# Mutations in an antibody Fv against a Bacteroidota ABM domain-containing protein

Target sequence: MEKKVDTRGTVMAMATYKAKPGNEAALMQLVEKHLPALRELGLATDKTNYVAQAKDGTIIEVFEWTSTSAISAAHQHPAISAIWEKMILIGEFPPISTLAETQRPFPGFAMIG

Starting Fv: VH: QVQLVESGGGVVQPGRSLRLSCAASGFSLRLLKMHWVRQAPGKGLEWVALISPTGSKKYYSDSVKGRFTISRDNSKNTLYLQLKSLRPDDTAVYYCVGLPLMVPDWYGYHWGQGTLVTVSS VL: DIQMTQSPSSLSASIGDRVTITCRASRHIGNALNWYQHKPGRAPKLLIYEATRLQAGVPSRFSGSGSGTDFTFTISSLQPEDFATYYCQQDEESLMAFGGGTKVDIK

Computed backbone of the complex, before any changes:
């Protein structure tokens, strides 16, 4: 049985990034590098992505992996790992359910970039 | 491929100490929340300890609190478990277990092959 | 501090039998439950995640069902390589909690 109902093989990702105090600008710079790095390696599709921000400053990045194996490849790729390692030092990846906006049926987030 | 390889197991007398190591390859340990899990002979799997990716948070099962210390050296891509005041009921195969932070739920945990610790007089 | 109650602790079955194992969580955990196969001398192998989803490369004779507090694991037609110990494991909290295991032996 396939793990996903979608037979096209791509995977939508919804990533959340919350900076530790004083690291907001540095985290944003890492997020700005993240998707282009994945795309250059063929790990994310060229489809339109969304980068938005919650009221508490948490960044939301929505993009599409080219395949389930691309996710594994990203974890083993030194350029991607370097970005993620820096993110862990200056920020967190909270569950999206912790955002106040998600407590309503139609959450909205301000677009950035 | 992600690999986790434990070492440092052996036979020790009660009351003695031992340090287990878990070497990671194929990925950066910095990106993983790491656990130790053990299995005593004829028993089920028992969670032992957890350490956050940066090492800032550590949690222990009640059976080992105050005696075991989990630690990591991210520059050496290695996880450690320091076992002090060992008892015969600490005899088990010890596994290191890791989960990368940036994965979907189907990715699952990575397990090492285990290292045997035998505590006997 | 979730307790996982798994039953039976052991069972005997013949090749081709349908095997059913149950697991109960002490509180509601949604679908945050995994099933593992463990053979002596090997690392535990993930079979089912999110209570019902089959891990890649795992044969379709394995399945999981349930949500909330009550979960079931099924082998539809037992094969010789399926004699092992099976564990449920909750995946909702930062602490791993395992069921007591079910040893599946040849009858």
């Amino acid at each position: 049985m396939e793990k996903k109902v979608d037979t096209r093989g791509t995977v939508m990702a919804m990533a959340t990034y919350k900076a530790k105090p004083g690291n907001e600008a540095a985290l944003m710079q890492l997020v700005e590098k993240h998707l282009p790095a994945l795309r250059e390696l063929g790990l994310a599709t060229d489809k339109t992505n969304y980068v938005a921000q919650a009221k508490d400053g948490t960044i939301i990045e929505v993009f599409e992996w080219t395949s389930t194996s691309a996710i594994s490849a990203a974890h083993q790729h030194p350029a991607i790992s370097a970005i993620w390692e820096k993110m862990i030092l200056i920020g967190e990846f909270p569950p999206i359910s912790t955002l106040a906006e998600t407590q309503r049926p139609f959450p909205g987030f301000a677009m950035i970039g | 491929q992600v690999q986790l390889v434990e070492s440092g197991g052996g036979v020790v007398q009660p009351g003695r100490s031992l340090r287990l190591s878990c070497a990671a390859s194929g990925f950066s340990l910095r990106l993983l929340k790491m656990h130790w899990v053990r299995q005593a002979p004829g028993k089920g799997l028992e969670w032992v300890a957890l350490i956050s990716p940066t090492g800032s948070k550590k949690y222990y099962s009640d059976s080992v609190k105050g005696r075991f210390t989990i630690s990591r050296d991210n520059s050496k891509n290695t996880l450690y478990l320091q076992l002090k005041s060992l008892r015969p009921d600490d005899t088990a195969v010890y596994y290191c277990v890791g989960l990368p932070l940036m994965v979907p739920d189907w990715y699952g945990y990575h397990w090492g092959q285990g290292t045997l610790v035998t505590v006997s007089s | 501090d979730i307790q996982m109650t798994q039953s039976p602790s052991s069972l005997s079955a013949s090749i081709g039998d349908r095997v059913t194992i149950t697991c109960r969580a002490s509180r509601h955990i949604g679908n945050a439950l995994n099933w593992y196969q463990h053979k002596p001398g090997r690392a535990p192998k993930l079979l089912i995640y999110e209570a019902t989803r089959l891990q890649a490369g795992v044969p379709s004779r394995f399945s999981g069902s349930g949500s909330g507090t009550d979960f079931t694991f099924t082998i539809s037609s037992l094969q010789p390589e399926d004699f092992a110990t099976y564990y449920c494991q909750q995946d909702e909290e930062s602490l791993m909690a395992f069921g007591g295991g079910t040893k599946v032996d040849i009858k």

The starting Fv met a largely helical site through two heavy-chain loops. CDR-H1 lay against target S81, W84 and E85, while CDR-H3 reached T68, I71, H75, W84, I88 and F93.

All structures were computed, and every binding outcome came from scoring a predicted interface, with nothing measured. Numbering is sequential along each chain. Binder residues are labelled heavy or light, and their contact partners belong to the target. Each variant was built on and compared with the incumbent, the best design up to that point.

## CDR-H3 and CDR-L2

The binder bearing heavy P100M/light L54E was predicted to engage the target far less tightly than the incumbent, then the starting design. Heavy P100 had only grazed H75, and light L54 had grazed K3. The variant could not be placed reliably, and such slight contacts did not explain the loss.

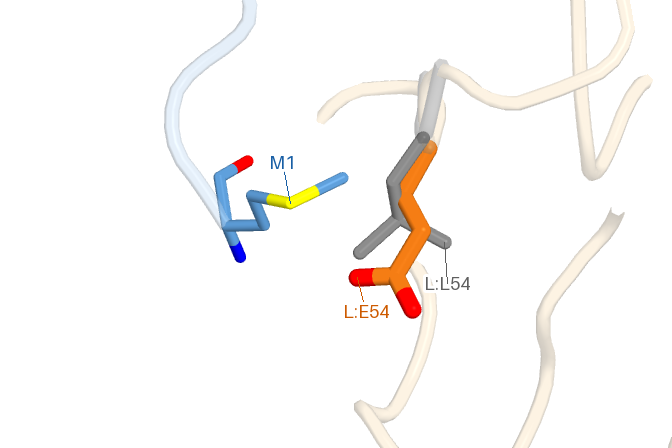
Light L54E near target M1, with the variant laid onto the earlier pose (old side chain gray, new orange, target residues blue). Here and below, any dashes link polar atoms that lie close in one sampled model; some don't hold up in repeat predictions, and the text doesn't count them.

The heavy P100Q/light R53E variant's affinity was estimated to be much lower than the incumbent's, again without a reliable pose. Light R53 had made no consistent contact. Since both variants removed heavy P100, its rigid ring may have shaped CDR-H3, although the light-chain mutations could also have contributed.

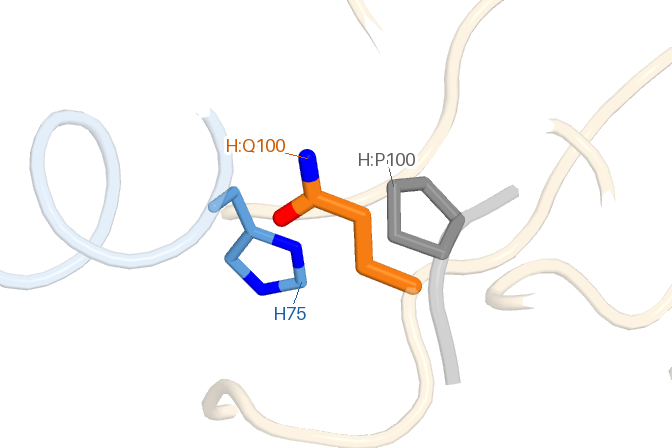
Heavy P100Q beside target H75.

Light R53Y/Q55Y made little difference to predicted binding, and the incumbent stayed. Neither original residue had a persistent contact. Light Y53 merely brushed K3 and V5, light Y55 found no steady partner, and heavy Q1 lost a backbone hydrogen bond to Q76. The tyrosines apparently sat too far out to bury much surface.

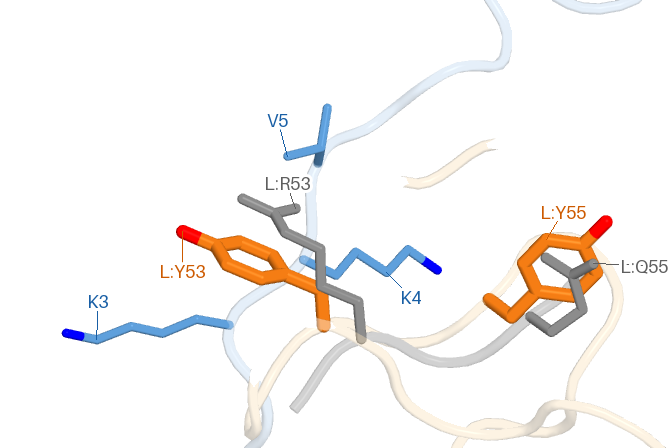
Light R53Y/Q55Y with target K3, K4 and V5.

## CDR-H1 and CDR-H3 along the target helices

Given heavy S28F/Y107W, the binder was expected to bind better, and this variant became the incumbent. Heavy S28 had hydrogen-bonded to E85, whereas F28 lay against H75, Q76, H77, P78 and S81 and made a backbone-to-backbone hydrogen bond with H75. Heavy Y107 had skimmed S72, while W107 rested on I71.

Heavy R30 also gained a hydrogen bond to S81, while heavy Q1 lost its bond to Q76 and heavy V103 left H75. Added aromatic burial plausibly outweighed these losses, though neither mutation was tested alone.

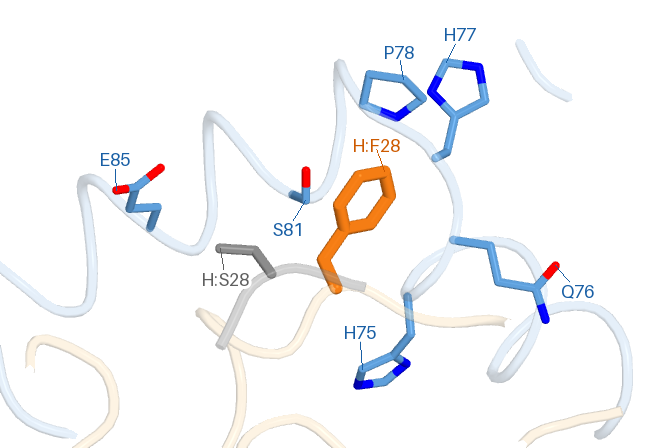
Heavy S28F with target H75, Q76, H77, P78, S81 and E85.

Judged against the incumbent, the heavy W106F/W107G variant's predicted hold was far looser. Heavy W106 had covered T7, V11 and T68, and heavy W107 had covered I71. No dependable pose emerged, perhaps because shrinking one ring and removing its neighbour stripped away too much nonpolar surface.

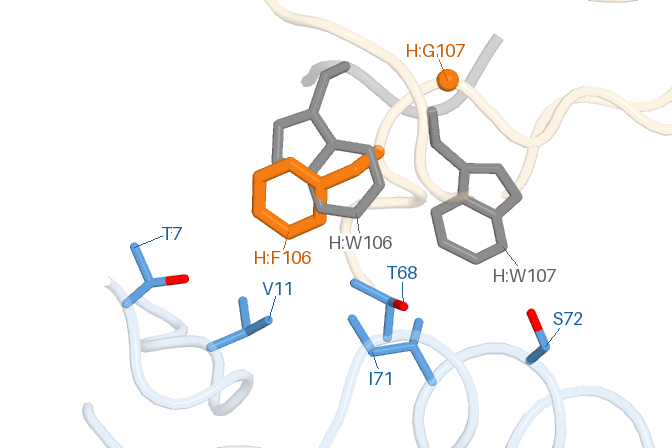
Heavy W106F/W107G with target T7, V11, T68, I71 and S72.

The binder bearing heavy G26L/P104L was computed to engage the target much less tightly than the incumbent, and its position was uncertain. Heavy G26 had made a backbone hydrogen bond to Q76, and heavy P104 had sat against I71. Glycine and proline both have unusual backbone preferences, so leucine may have distorted either loop.

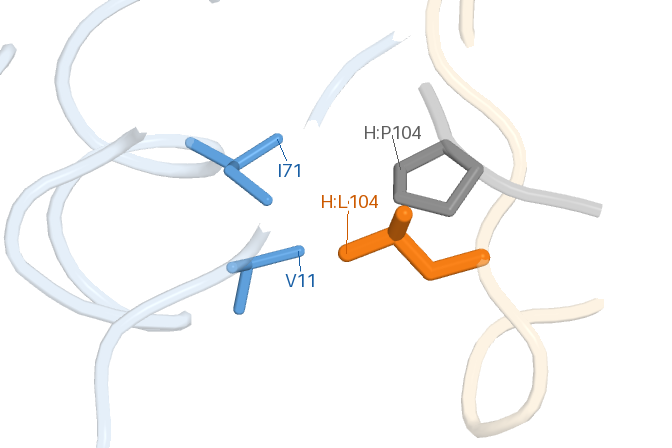
Heavy P104L with target V11 and I71.

The heavy F28E/W106F variant's affinity was estimated to be lower than the incumbent's. Heavy E28 gave up the phenylalanine's contacts from H75 to S81 and brought a negative charge close to E85, which probably repelled it. Heavy F106 kept T68 but exchanged T7 and V11 for K4 and V5, and heavy R30 lost its hydrogen bond to S81. The cost could not be divided between the two mutations.

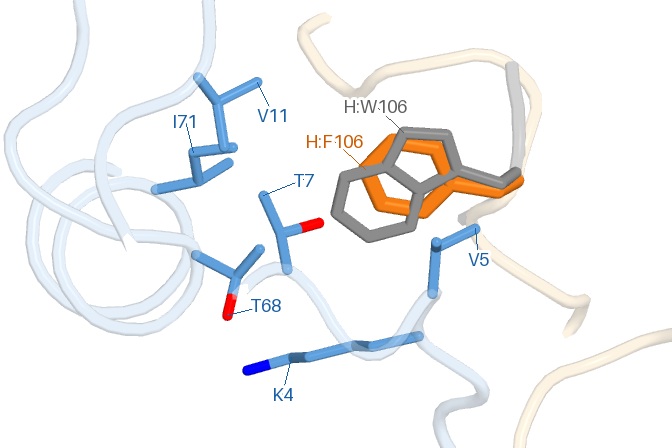
Heavy W106F with target K4, V5, T7, V11, T68 and I71.

## The surfaces around target H75 and W84

Heavy F27W/M102F was predicted to improve binding, and the variant replaced the incumbent. Heavy F27 had barely reached H75 and Q76, but the larger W27 pressed against both and against S72. Heavy F102 kept the methionine's contacts with W84 and F93 and added I88. Both rings appeared to fill available space, the second in a hydrophobic patch suited to phenylalanine.

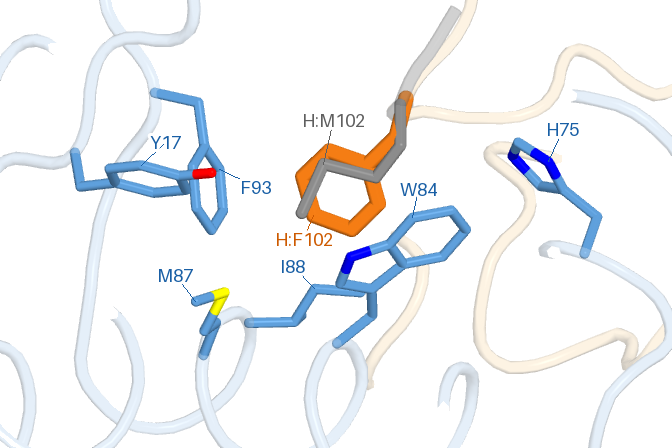
Heavy M102F with target Y17, H75, W84, M87, I88 and F93.

With heavy W27Q/F102S, the binder was expected to bind far worse than the incumbent, and no trustworthy pose was found. The mutations removed the rings lying on S72, H75 and Q76 and on W84, I88 and F93. Smaller polar side chains presumably could not replace that packing.

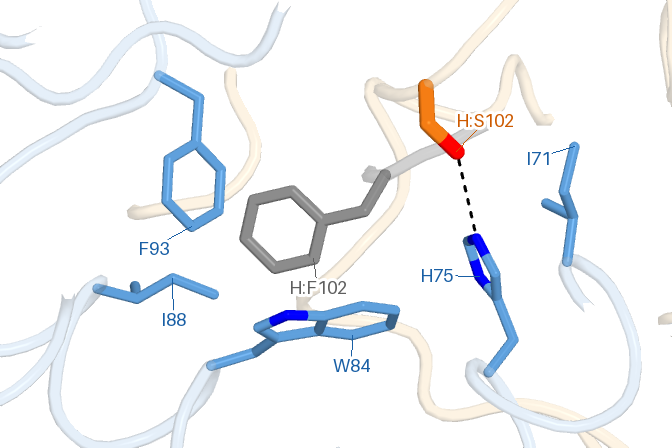
Heavy F102S with target I71, H75, W84, I88 and F93.

Against the incumbent, the heavy R30K/L101F variant's modelled hold was firmer, so it was carried forward. Heavy K30 kept the arginine's packing and salt bridge with E85 but lost the hydrogen bond to S81. Heavy F101 retained the leucine's contacts with I88 and F93, adding W84 and a backbone hydrogen bond to H75.

Meanwhile, heavy F102 left I88 and F93 and gained A15, Y17 and H34, and heavy L31 lost contact with H75. The adjacent phenylalanines seemed to share out a larger hydrophobic surface, although the effect of heavy K30 was not separated from theirs.

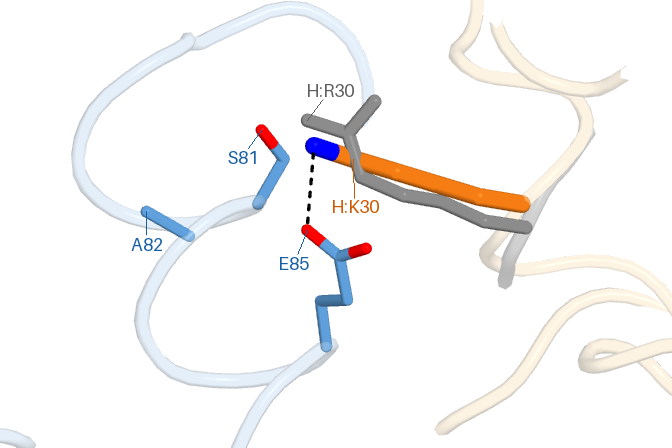
Heavy R30K with target S81, A82 and E85.

The binder bearing heavy L31Q/W107Y was predicted to engage the target far less tightly than the incumbent. Heavy Q31 traded the leucine's packing on S81 and W84 for a hydrogen bond to S81. Heavy Y107 stayed on I71 and added a hydrogen bond to S72. Elsewhere, heavy W27 lost S72, heavy F28 lost P78 and heavy W106 lost V5. The new hydrogen bonds apparently did not repay the lost packing.

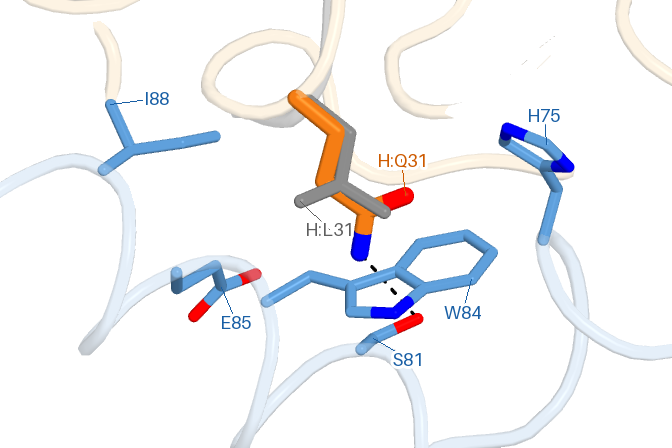
Heavy L31Q with target H75, S81, W84, E85 and I88.

## The edges and core of the heavy-chain interface

The heavy G26S/W106D variant's affinity was estimated to be far below the incumbent's, with no reliable pose. Heavy G26 had lightly touched H75 and Q76, while heavy W106 had lain across V5, V11 and T68. A small, charged aspartate was a poor chemical match for the valines, and serine may also have constrained CDR-H1.

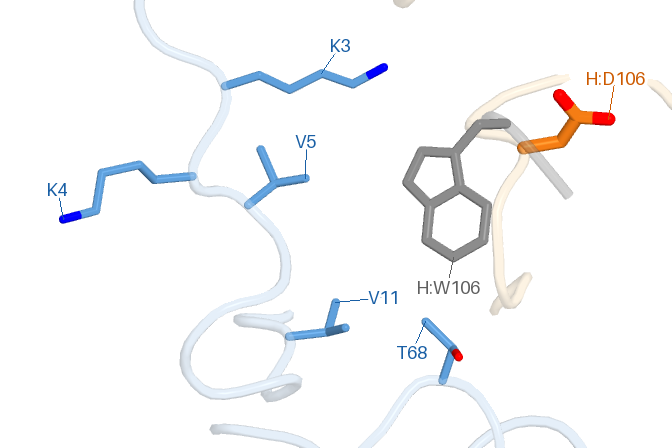
Heavy W106D with target K3, K4, V5, V11 and T68.

Heavy P100Q/F101Y was predicted to impair binding severely, and the complex could not be modelled with confidence. Heavy P100 had only skimmed H75, whereas heavy F101 had hydrogen-bonded to it through the backbone and nestled against W84, I88 and F93. Burying a tyrosine hydroxyl there may have been costly, but every replacement of heavy P100 had accompanied a large predicted loss.

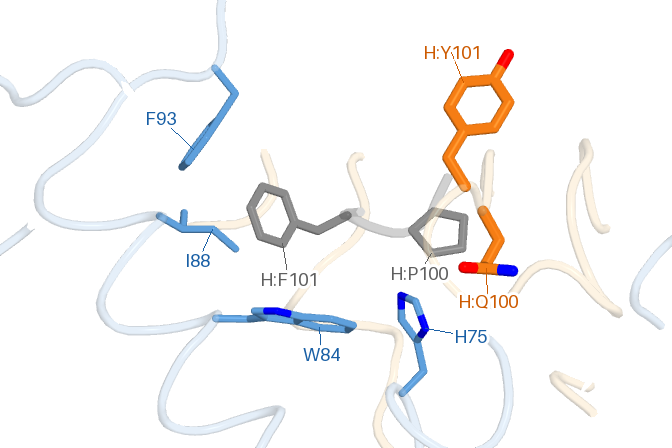
Heavy P100Q/F101Y with target H75, W84, I88 and F93, the variant laid onto the earlier pose.

Given heavy G26A/F102W, the binder was expected to bind far worse than the incumbent. Heavy A26 settled against Q76, which glycine had only brushed. Heavy F102 had contacted A15, Y17, H34, F63, W65 and W84, but W102 reached only W84 and I88, and heavy F101 lost its backbone hydrogen bond to H75. Tryptophan was plausibly too large for the pocket, though all replacements of heavy G26 had also come with large predicted losses.

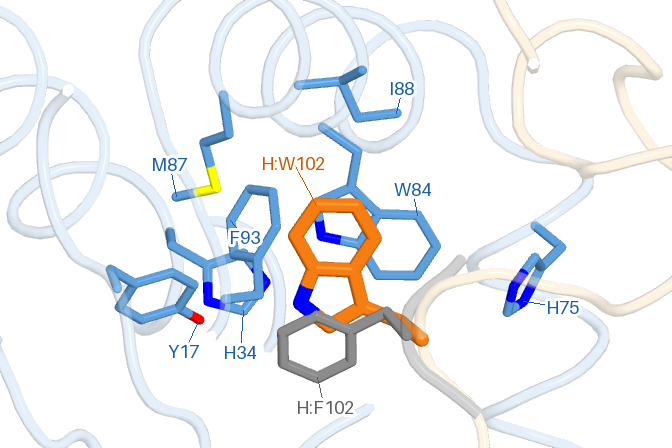
Heavy F102W with target Y17, H34, H75, W84, M87, I88 and F93.

## The resulting interface

The best design carried heavy F27W/S28F/R30K/L101F/M102F/Y107W and an unchanged light chain. It was predicted to bind far better than the starting Fv, with a confidently modelled interface.

Final Fv: VH: QVQLVESGGGVVQPGRSLRLSCAASGWFLKLLKMHWVRQAPGKGLEWVALISPTGSKKYYSDSVKGRFTISRDNSKNTLYLQLKSLRPDDTAVYYCVGLPFFVPDWWGYHWGQGTLVTVSS VL: DIQMTQSPSSLSASIGDRVTITCRASRHIGNALNWYQHKPGRAPKLLIYEATRLQAGVPSRFSGSGSGTDFTFTISSLQPEDFATYYCQQDEESLMAFGGGTKVDIK

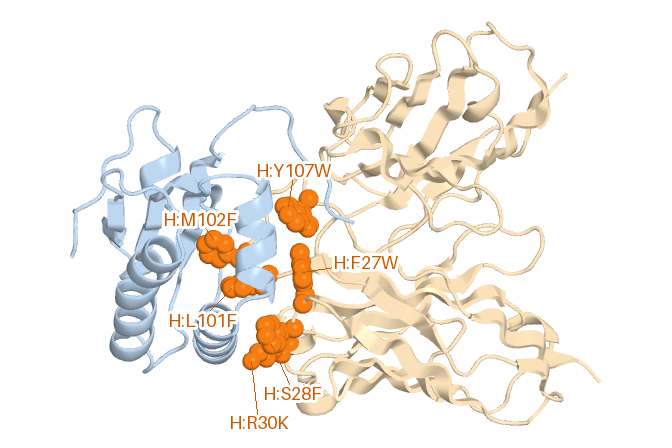
The whole final complex, with the target pale blue, the binder pale orange and side chains that differ from the start as orange spheres.

The predictions favored an interface built on heavy-chain aromatics, with the caveat that all mutations were tested in pairs. At its core, heavy F101 covered W84, I88 and F93, and heavy F102 fitted the pocket lined by A15, Y17, H34, F63, W65 and W84. Large rings also suited the surroundings: heavy W27 on S72, H75 and Q76, heavy F28 from Q76 to S81, heavy W106 on V5, V11 and T68, and heavy W107 on I71. Nonpolar heavy L31 complemented W84, and a positive charge at heavy 30 paired with E85.

The predictions argued for keeping heavy G26, P100 and P104, probably for loop shape. They disfavored an acid near E85, small or polar replacements for the packing residues, and a ring larger than phenylalanine at heavy 102. None of the CDR-L2 variants offered a predicted gain.